Tuning a minibinder against a DUF4277 domain-containing protein

The target is a DUF4277 domain-containing protein from Cyanophyceae, possibly a single domain of it. Its site is a largely hydrophobic, helical surface bordered by a polar loop.

Target sequence: MAHLPQQIISERIDDVVLLLEVMKKMGLPEILNQYLPRHWKQEGLDWGWVACIWLSYIISQGDHRKVRVREWVEQRHYTIEQVCGIKIRETDFTDDRLGILLKRLSKPETWK

Starting minibinder, 68 residues: QSHLSAAERIKLYMNFFVDFLEENPNSPKKIVAFIAAILKKYAESDDDVDVLEILEEAKEEAEEVPDQ

Co-folded model of the target and the binder:
Amino acid sequence: MAHLPQQIISERIDDVVLLLEVMKKMGLPEILNQYLPRHWKQEGLDWGWVACIWLSYIISQGDHRKVRVREWVEQRHYTIEQVCGIKIRETDFTDDRLGILLKRLSKPETWK
Amino acid sequence: QSHLSAAERIKLYMNFFVDFLEENPNSPKKIVAFIAAILKKYAESDDDVDVLEILEEAKEEAEEVPDQ
């Protein structure tokens, strides 16, 4: 009985570790941060990591809806933080936060 | 198309990412545009998505972004 939770955790984690390691090696979070700087007073995760982790959810789960991303991240919180070397707050992947990212990505200034 | 396994999705995305980086070296603006286009297209999509179509359209859109 006590041994089953570890197997379940491993099955949930394998895809996310691969995806995040590849994105990290590509330099994606750093490149995205150059075009999506976080406001100095704004707490929370850098936009580059928000984008990369959200994309990892889409690839891993085959689900493009924003509503389930926060729960998926919470279930993998420790693993994502360790792989990426980051801290994740409870509010970093809410529907509102992801909507703000999309708005930032749609602005013409982002592409100058 | 919408029934790709997780392994198949990962392979498809990784192939597109590697190809895009090789075809657009030293083009961080295009890389950002590619990731942005992928996320935007998913946000605009309904129930069924064609992952290959999204990736192909996002790539075409990003390649039109000028280098600096």

All structures and outcomes here are model predictions, with no experiment behind them.

Binder helix 1 lays Ile10, Tyr13, Met14, Phe17 and Leu21 against the target, while its Arg9 forms hydrogen bonds. Helix 2 stretches from target Tyr35 and Trp111, across several leucines, to target His64. Each mutant is made from and compared with the baseline, the best design so far, initially the starting sequence.

1. Should F17S and V32G go into the affinity-maturation round? Result: No; they seem to undermine predicted binding severely. In the baseline, binder Phe17 rests on target Met26, and binder Val32 nestles among target Ile31, Leu32, Tyr35 and Trp111. The mutant cannot be placed reliably, so its contacts are unknown. Flexible glycine may loosen helix 2, while polar serine may suit methionine poorly.

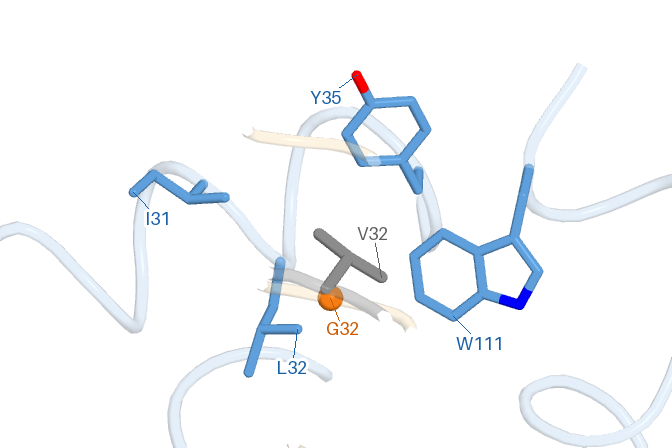
V32G beside target Ile31, Leu32, Tyr35 and Trp111, with the old side chain gray, the new one orange and target residues blue. Each close-up shows one of several predicted models, with close polar atoms joined by dashes; the discussion ignores those that don't recur across predictions.

2. Is this binder improved by R9F and S45R? Result: It appears not; predicted binding worsens greatly. Binder Arg9 hydrogen-bonds to the backbone of target Ile59 and Ser60, whereas binder Ser45, in a loop, only grazes target His64. Phenylalanine's side chain cannot form those bonds, a plausible cost, although no dependable bound structure emerges to confirm it.

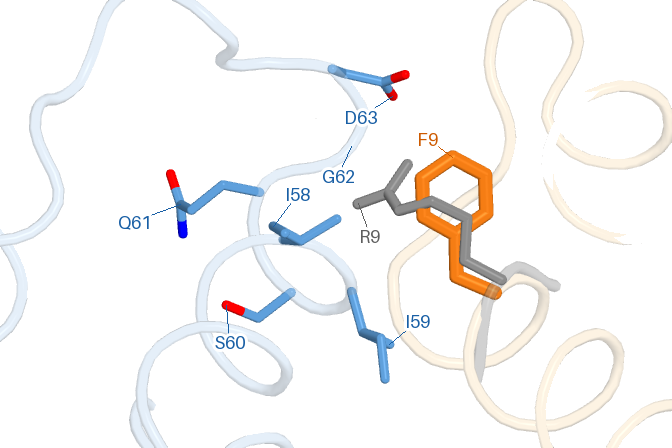
R9F beside target Ile59, Ser60 and Gly62.

3. Should the I35F, V49I mutant bind worse than the baseline? Result: Yes, it is predicted to bind far worse. Binder Ile35 fits among target Leu28, Leu32 and Leu55, and binder Val49 meets target His64. The mutant's placement is uncertain. A rigid ring may crowd the leucines, but the loop substitution could also contribute.

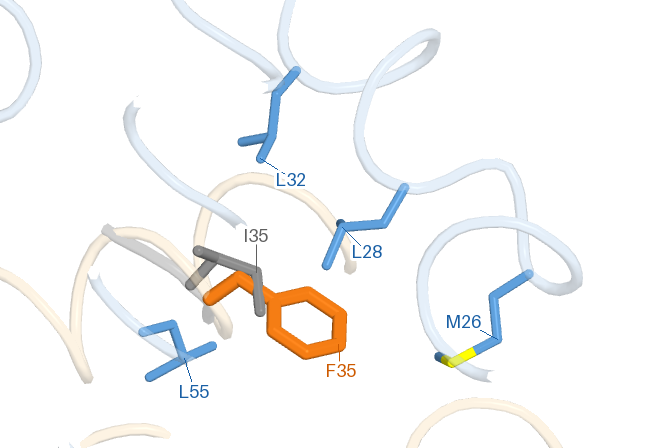
I35F among target Met26, Leu28, Leu32 and Leu55.

4. Do Y13W and K29N belong in the maturation round? Result: No; predicted binding falls sharply. Binder Trp13 keeps tyrosine's contact with target Ile59 and adds target Leu55 and Ile58. Binder Lys29 reaches target Tyr35, Trp111 and Lys112, hydrogen-bonding to the Trp111 backbone, whereas the shorter Asn29 touches and bonds only to Tyr35. That lost reach may matter, as may tryptophan's bulk.

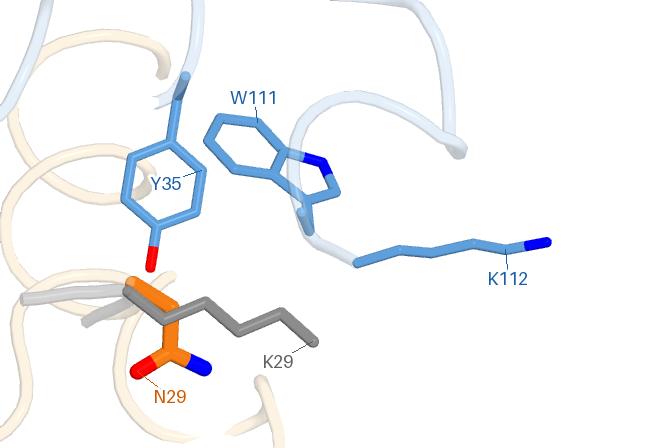
K29N near target Tyr35, Trp111 and Lys112.

5. Do Y13F and K29R improve the binder? Result: It appears not; modelled binding worsens. Without its hydroxyl, binder residue 13 touches target Leu19, Met23 and Leu55 as well as Ile59. Binder Arg29 preserves the bond to the target Trp111 backbone but stops resting against that residue, and binder Leu21 leaves target Met26. These losses may outweigh the new hydrophobic contacts.

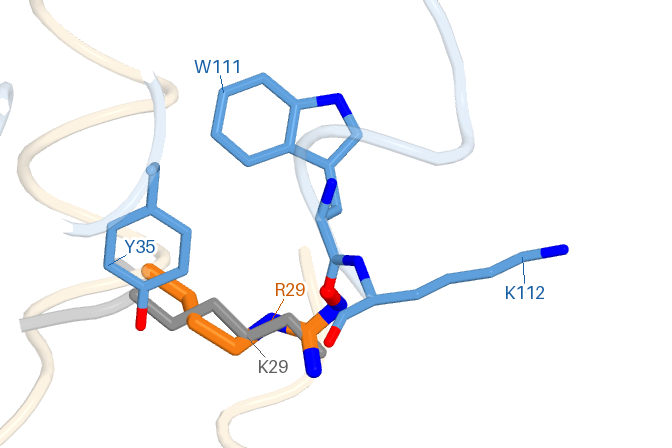
K29R near target Tyr35, Trp111 and Lys112.

6. Would K29W with V49E bind worse than the baseline? Result: Yes, far worse by prediction. Binder Trp29 retains lysine's neighbors but loses the hydrogen bond to target Trp111. Binder Glu49 gives up valine's contact with target His64, and binder Ile35 separates from target Leu55. The interface may be loosening at both ends.

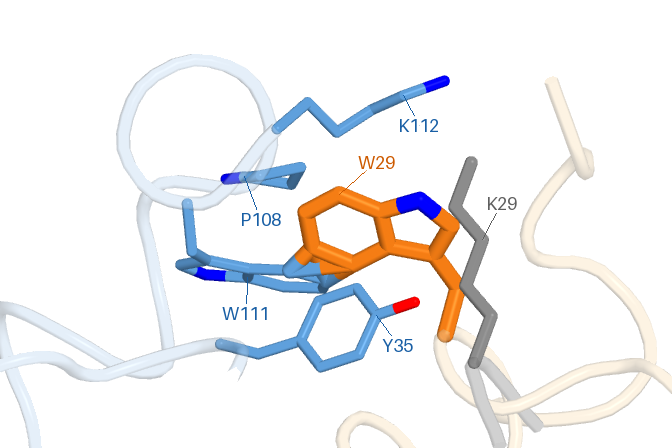
K29W beside target Tyr35, Pro108, Trp111 and Lys112.

7. Should K29T and I31F be carried forward? Result: No; they appear to weaken computed binding greatly. Binder Thr29 hydrogen-bonds to target Tyr35 but no longer reaches target Trp111 or Lys112. Binder residue 31 moves from target Ile31 to target Met26 and Leu28, while binder Met14 and Leu21 lose their target contacts. The ring may be nudging helix 1 away.

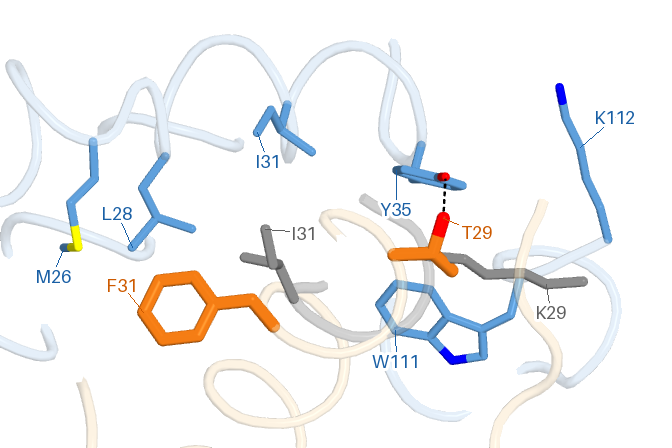
K29T and I31F with target Met26, Leu28, Ile31, Tyr35 and Trp111.

8. Is the binder better with Y13L and L39I? Result: Apparently not; predicted binding is much weaker. Binder Leu13 adds target Leu19 and Leu55 to its Ile59 contact. Binder Ile39 keeps leucine's partners, target Ala51, Trp54, Leu55 and Leu105, and adds Ile58. However, binder Asp46 and Val49 both release target His64, suggesting that repacking the center disturbs the loop.

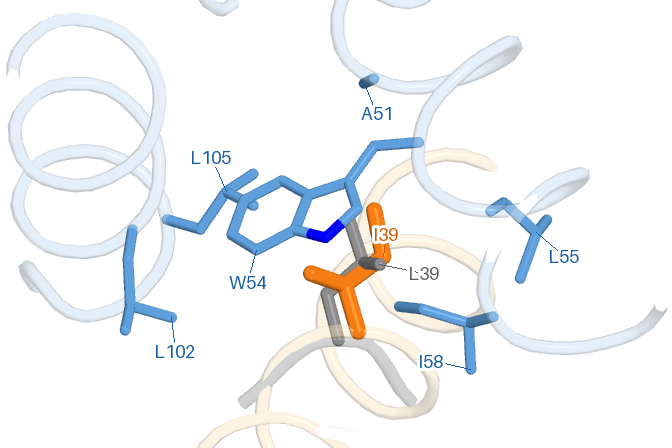
L39I among target Ala51, Trp54, Leu55, Ile58 and Leu105.

9. Should the Y13W, S45D mutant fall below the baseline? Result: Yes, its expected binding is far worse. Binder Trp13 extends beyond target Ile59 to Met23 and Leu55. Binder Asp45, like serine, only brushes target His64, but binder Val49 loses that histidine. Both tryptophan-13 mutants fare badly, hinting at excess bulk, though neither isolates it.

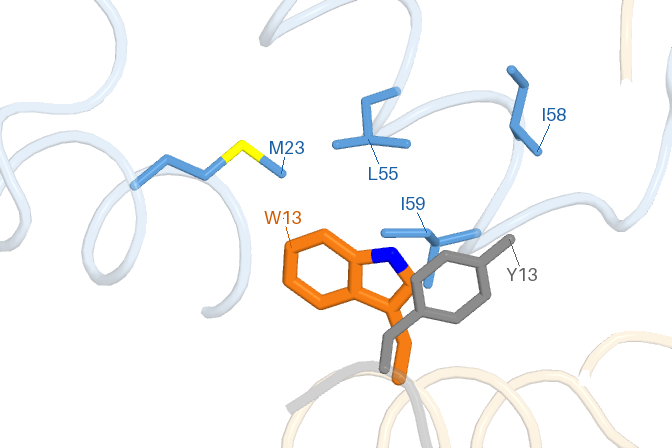
Y13W beside target Met23, Leu55, Ile58 and Ile59.

10. Should A36E and Y42K enter the maturation round? Result: No; they seem to reduce predicted binding. Binder Glu36 puts a charge where alanine meets target Leu105 and Trp111, probably a poor match for their nonpolar surfaces. Binder Lys42 keeps target Ile58 but exchanges tyrosine's His64 contact for a hydrogen bond to target Gln61. The binder shifts, and its Arg9 loses its bonds to the target backbone.

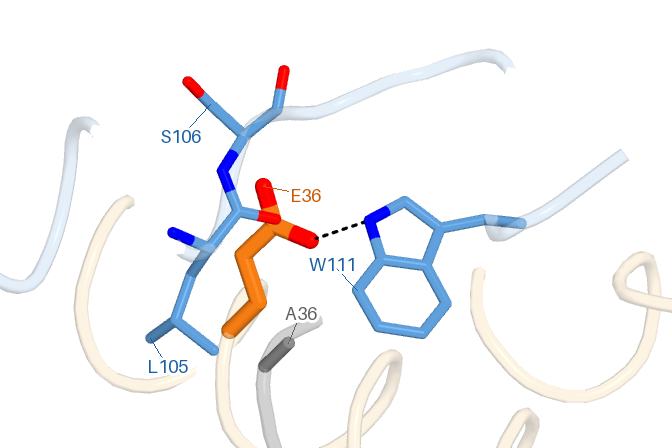
A36E near target Leu105, Ser106 and Trp111.

11. Do I35L and I38V make a better binder? Result: It appears not; computed binding drops steeply. Binder Ile35 occupies the target's leucine cluster, while binder Ile38 just skims target Leu55. The mutant has no trustworthy bound arrangement. Together with mutant 3, this suggests that isoleucine's branching matters at position 35, though each carries a second substitution.

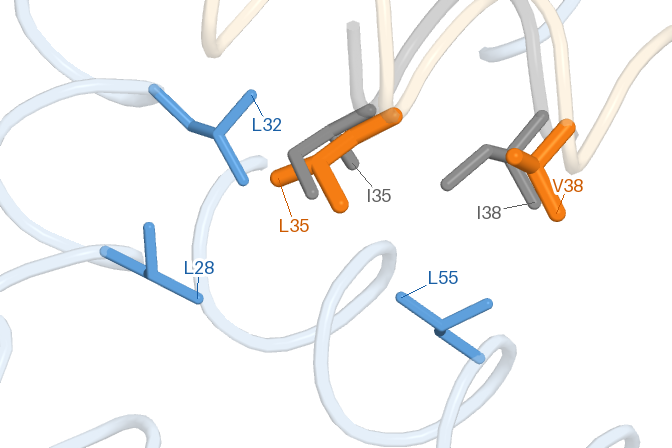
I35L and I38V with target Leu28, Leu32 and Leu55.

12. Would Y42E with D47I bind less well than the baseline? Result: Yes, the prediction is far worse. Binder Tyr42 lies against target Ile58 and His64, which binder Asp47 hardly engages. The new contacts cannot be assigned with confidence, but glutamate may be a poor replacement for a broad aromatic surface.

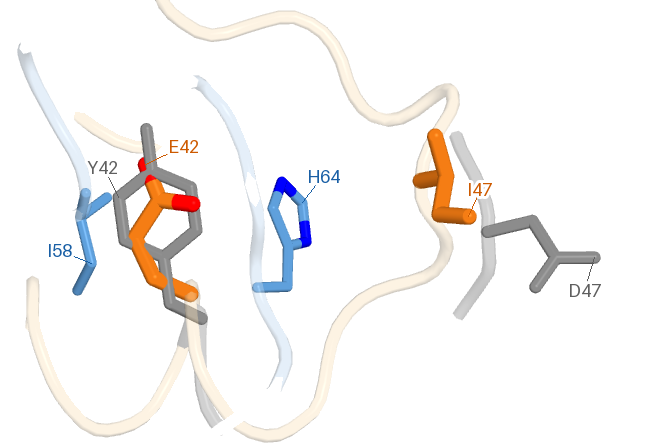
Y42E and D47I near target Ile58 and His64.

13. Should F17M and A33K advance? Result: No; predicted binding suffers heavily. Binder Met17 only grazes target Met26, Leu28 and Leu55, whereas phenylalanine sits firmly on Met26. Binder Lys33 keeps alanine's contact with target Trp111. Losing the ring or adding a charge may hurt, but with gains elsewhere, the contacts do not explain so large a drop.

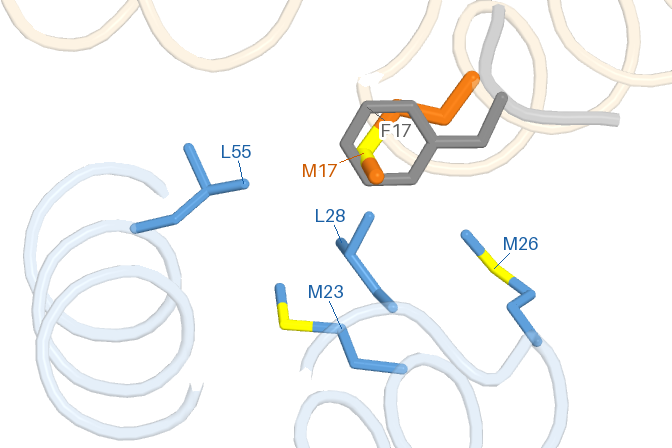
F17M beside target Met23, Met26, Leu28 and Leu55.

14. Is this binder improved by I31L and S45A? Result: It appears so; predicted binding strengthens, and both join the baseline. Binder residue 31 switches from target Ile31 to target Leu28, perhaps because leucine's shape fits this hydrophobic patch better. Binder Ala45, like serine, scarcely meets target His64. Neither substitution can be credited alone.

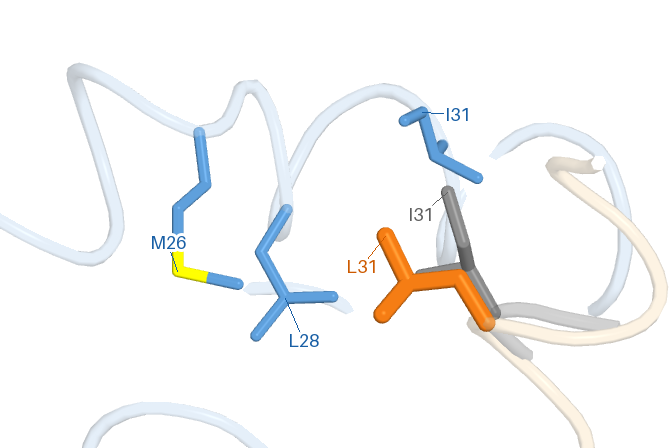
I31L near target Met26, Leu28 and Ile31.

15. Should the V32A, K40M mutant bind worse than this baseline? Result: No, it is predicted to bind better and becomes the baseline. Binder Ala32 keeps target Tyr35 and Trp111 while giving up target Ile31 and Leu32. Binder Met40 settles onto target Leu105 and Ser106, which lysine only brushes. Binder Pro28 also gains target Ile31, and binder Leu31 gains target Met26. Alanine, unlike glycine, favors helices and may allow a closer approach, while methionine offers uncharged surface.

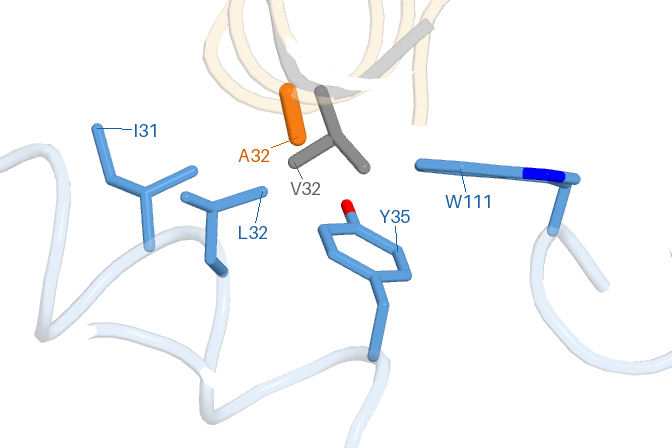
V32A beside target Ile31, Leu32, Tyr35 and Trp111.

16. Should K11R and V18I go into the maturation round? Result: Optional; predicted binding seems about the same, and the baseline stays. Neither of these binder helix 1 positions holds a lasting target contact before or after, which probably explains why such conservative swaps matter little.

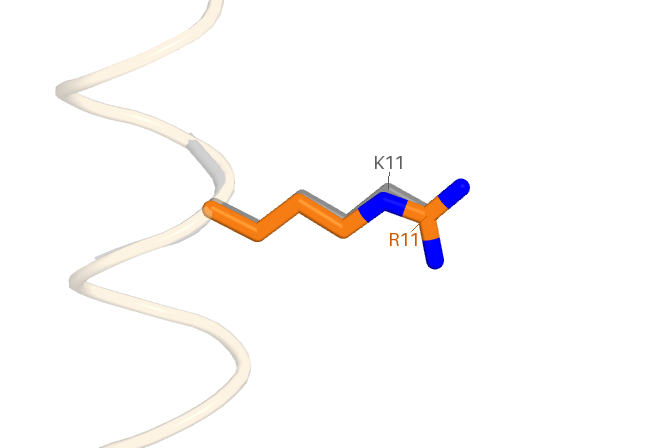
K11R, with no target residue close enough to be drawn.

17. Is the binder improved by R9H and Y42F? Result: It appears not; modelled binding worsens. Binder His9 keeps the bond to the target Ile59 backbone but loses arginine's hold on target Ser60 and Gly62. Binder Phe42 retains target Ile58 and His64, while binder Leu21 loses target Met26. Histidine's shorter reach is a plausible cause, though tyrosine's missing hydroxyl may contribute.

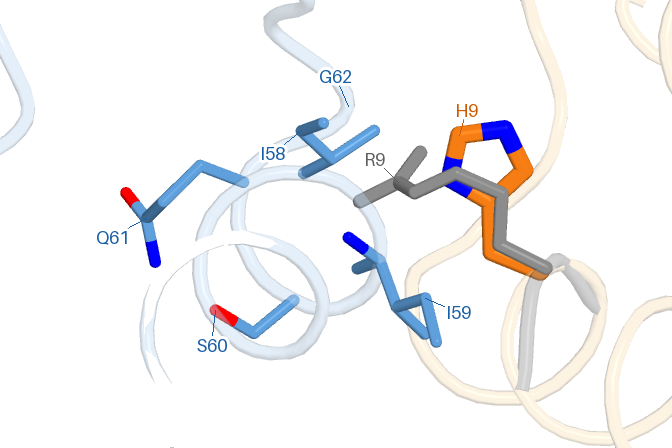
R9H beside target Ile59, Ser60 and Gly62.

The best design carries I31L, V32A, K40M and S45A. It is predicted to bind far better than the start, with a confidently modelled interface.

Final sequence: QSHLSAAERIKLYMNFFVDFLEENPNSPKKLAAFIAAILMKYAEADDDVDVLEILEEAKEEAEEVPDQ

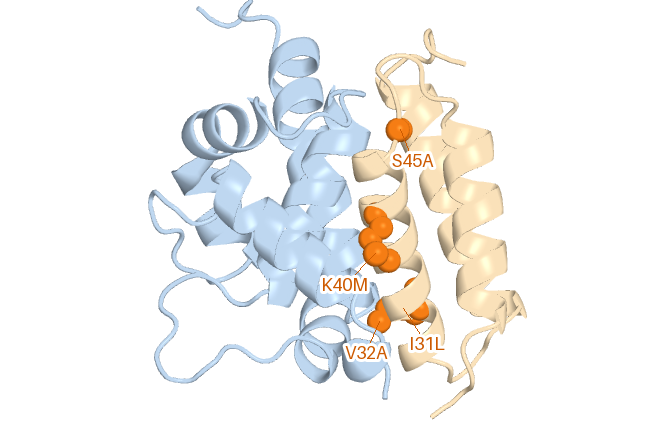
The final complex, with the target pale blue, the binder pale orange and side chains that differ from the start as orange spheres.

For this target, the predictions favor a closely fitted hydrophobic face with hydrogen bonds at its edges. On binder helix 2, Leu31, Ile35, Leu39 and Met40 cover the target's leucine-rich surface, with small alanines at 32 and 36 against target Trp111. On helix 1, Tyr13 and Phe17 supply rings for target Ile59 and Met26. The binder's long donors, Arg9 and Lys29, reach the target backbone, while its Tyr42, Asp46 and Val49 hold target His64.

Because substitutions come in pairs, preferences at single positions remain inferences. The predictions argue against shortening those donors, introducing glycine at binder position 32 or tryptophan at 13, reshaping 35 or 39, and placing charges at 33, 36, 42 or 49. Extra contacts in one place are not enough, especially when established ones are lost elsewhere.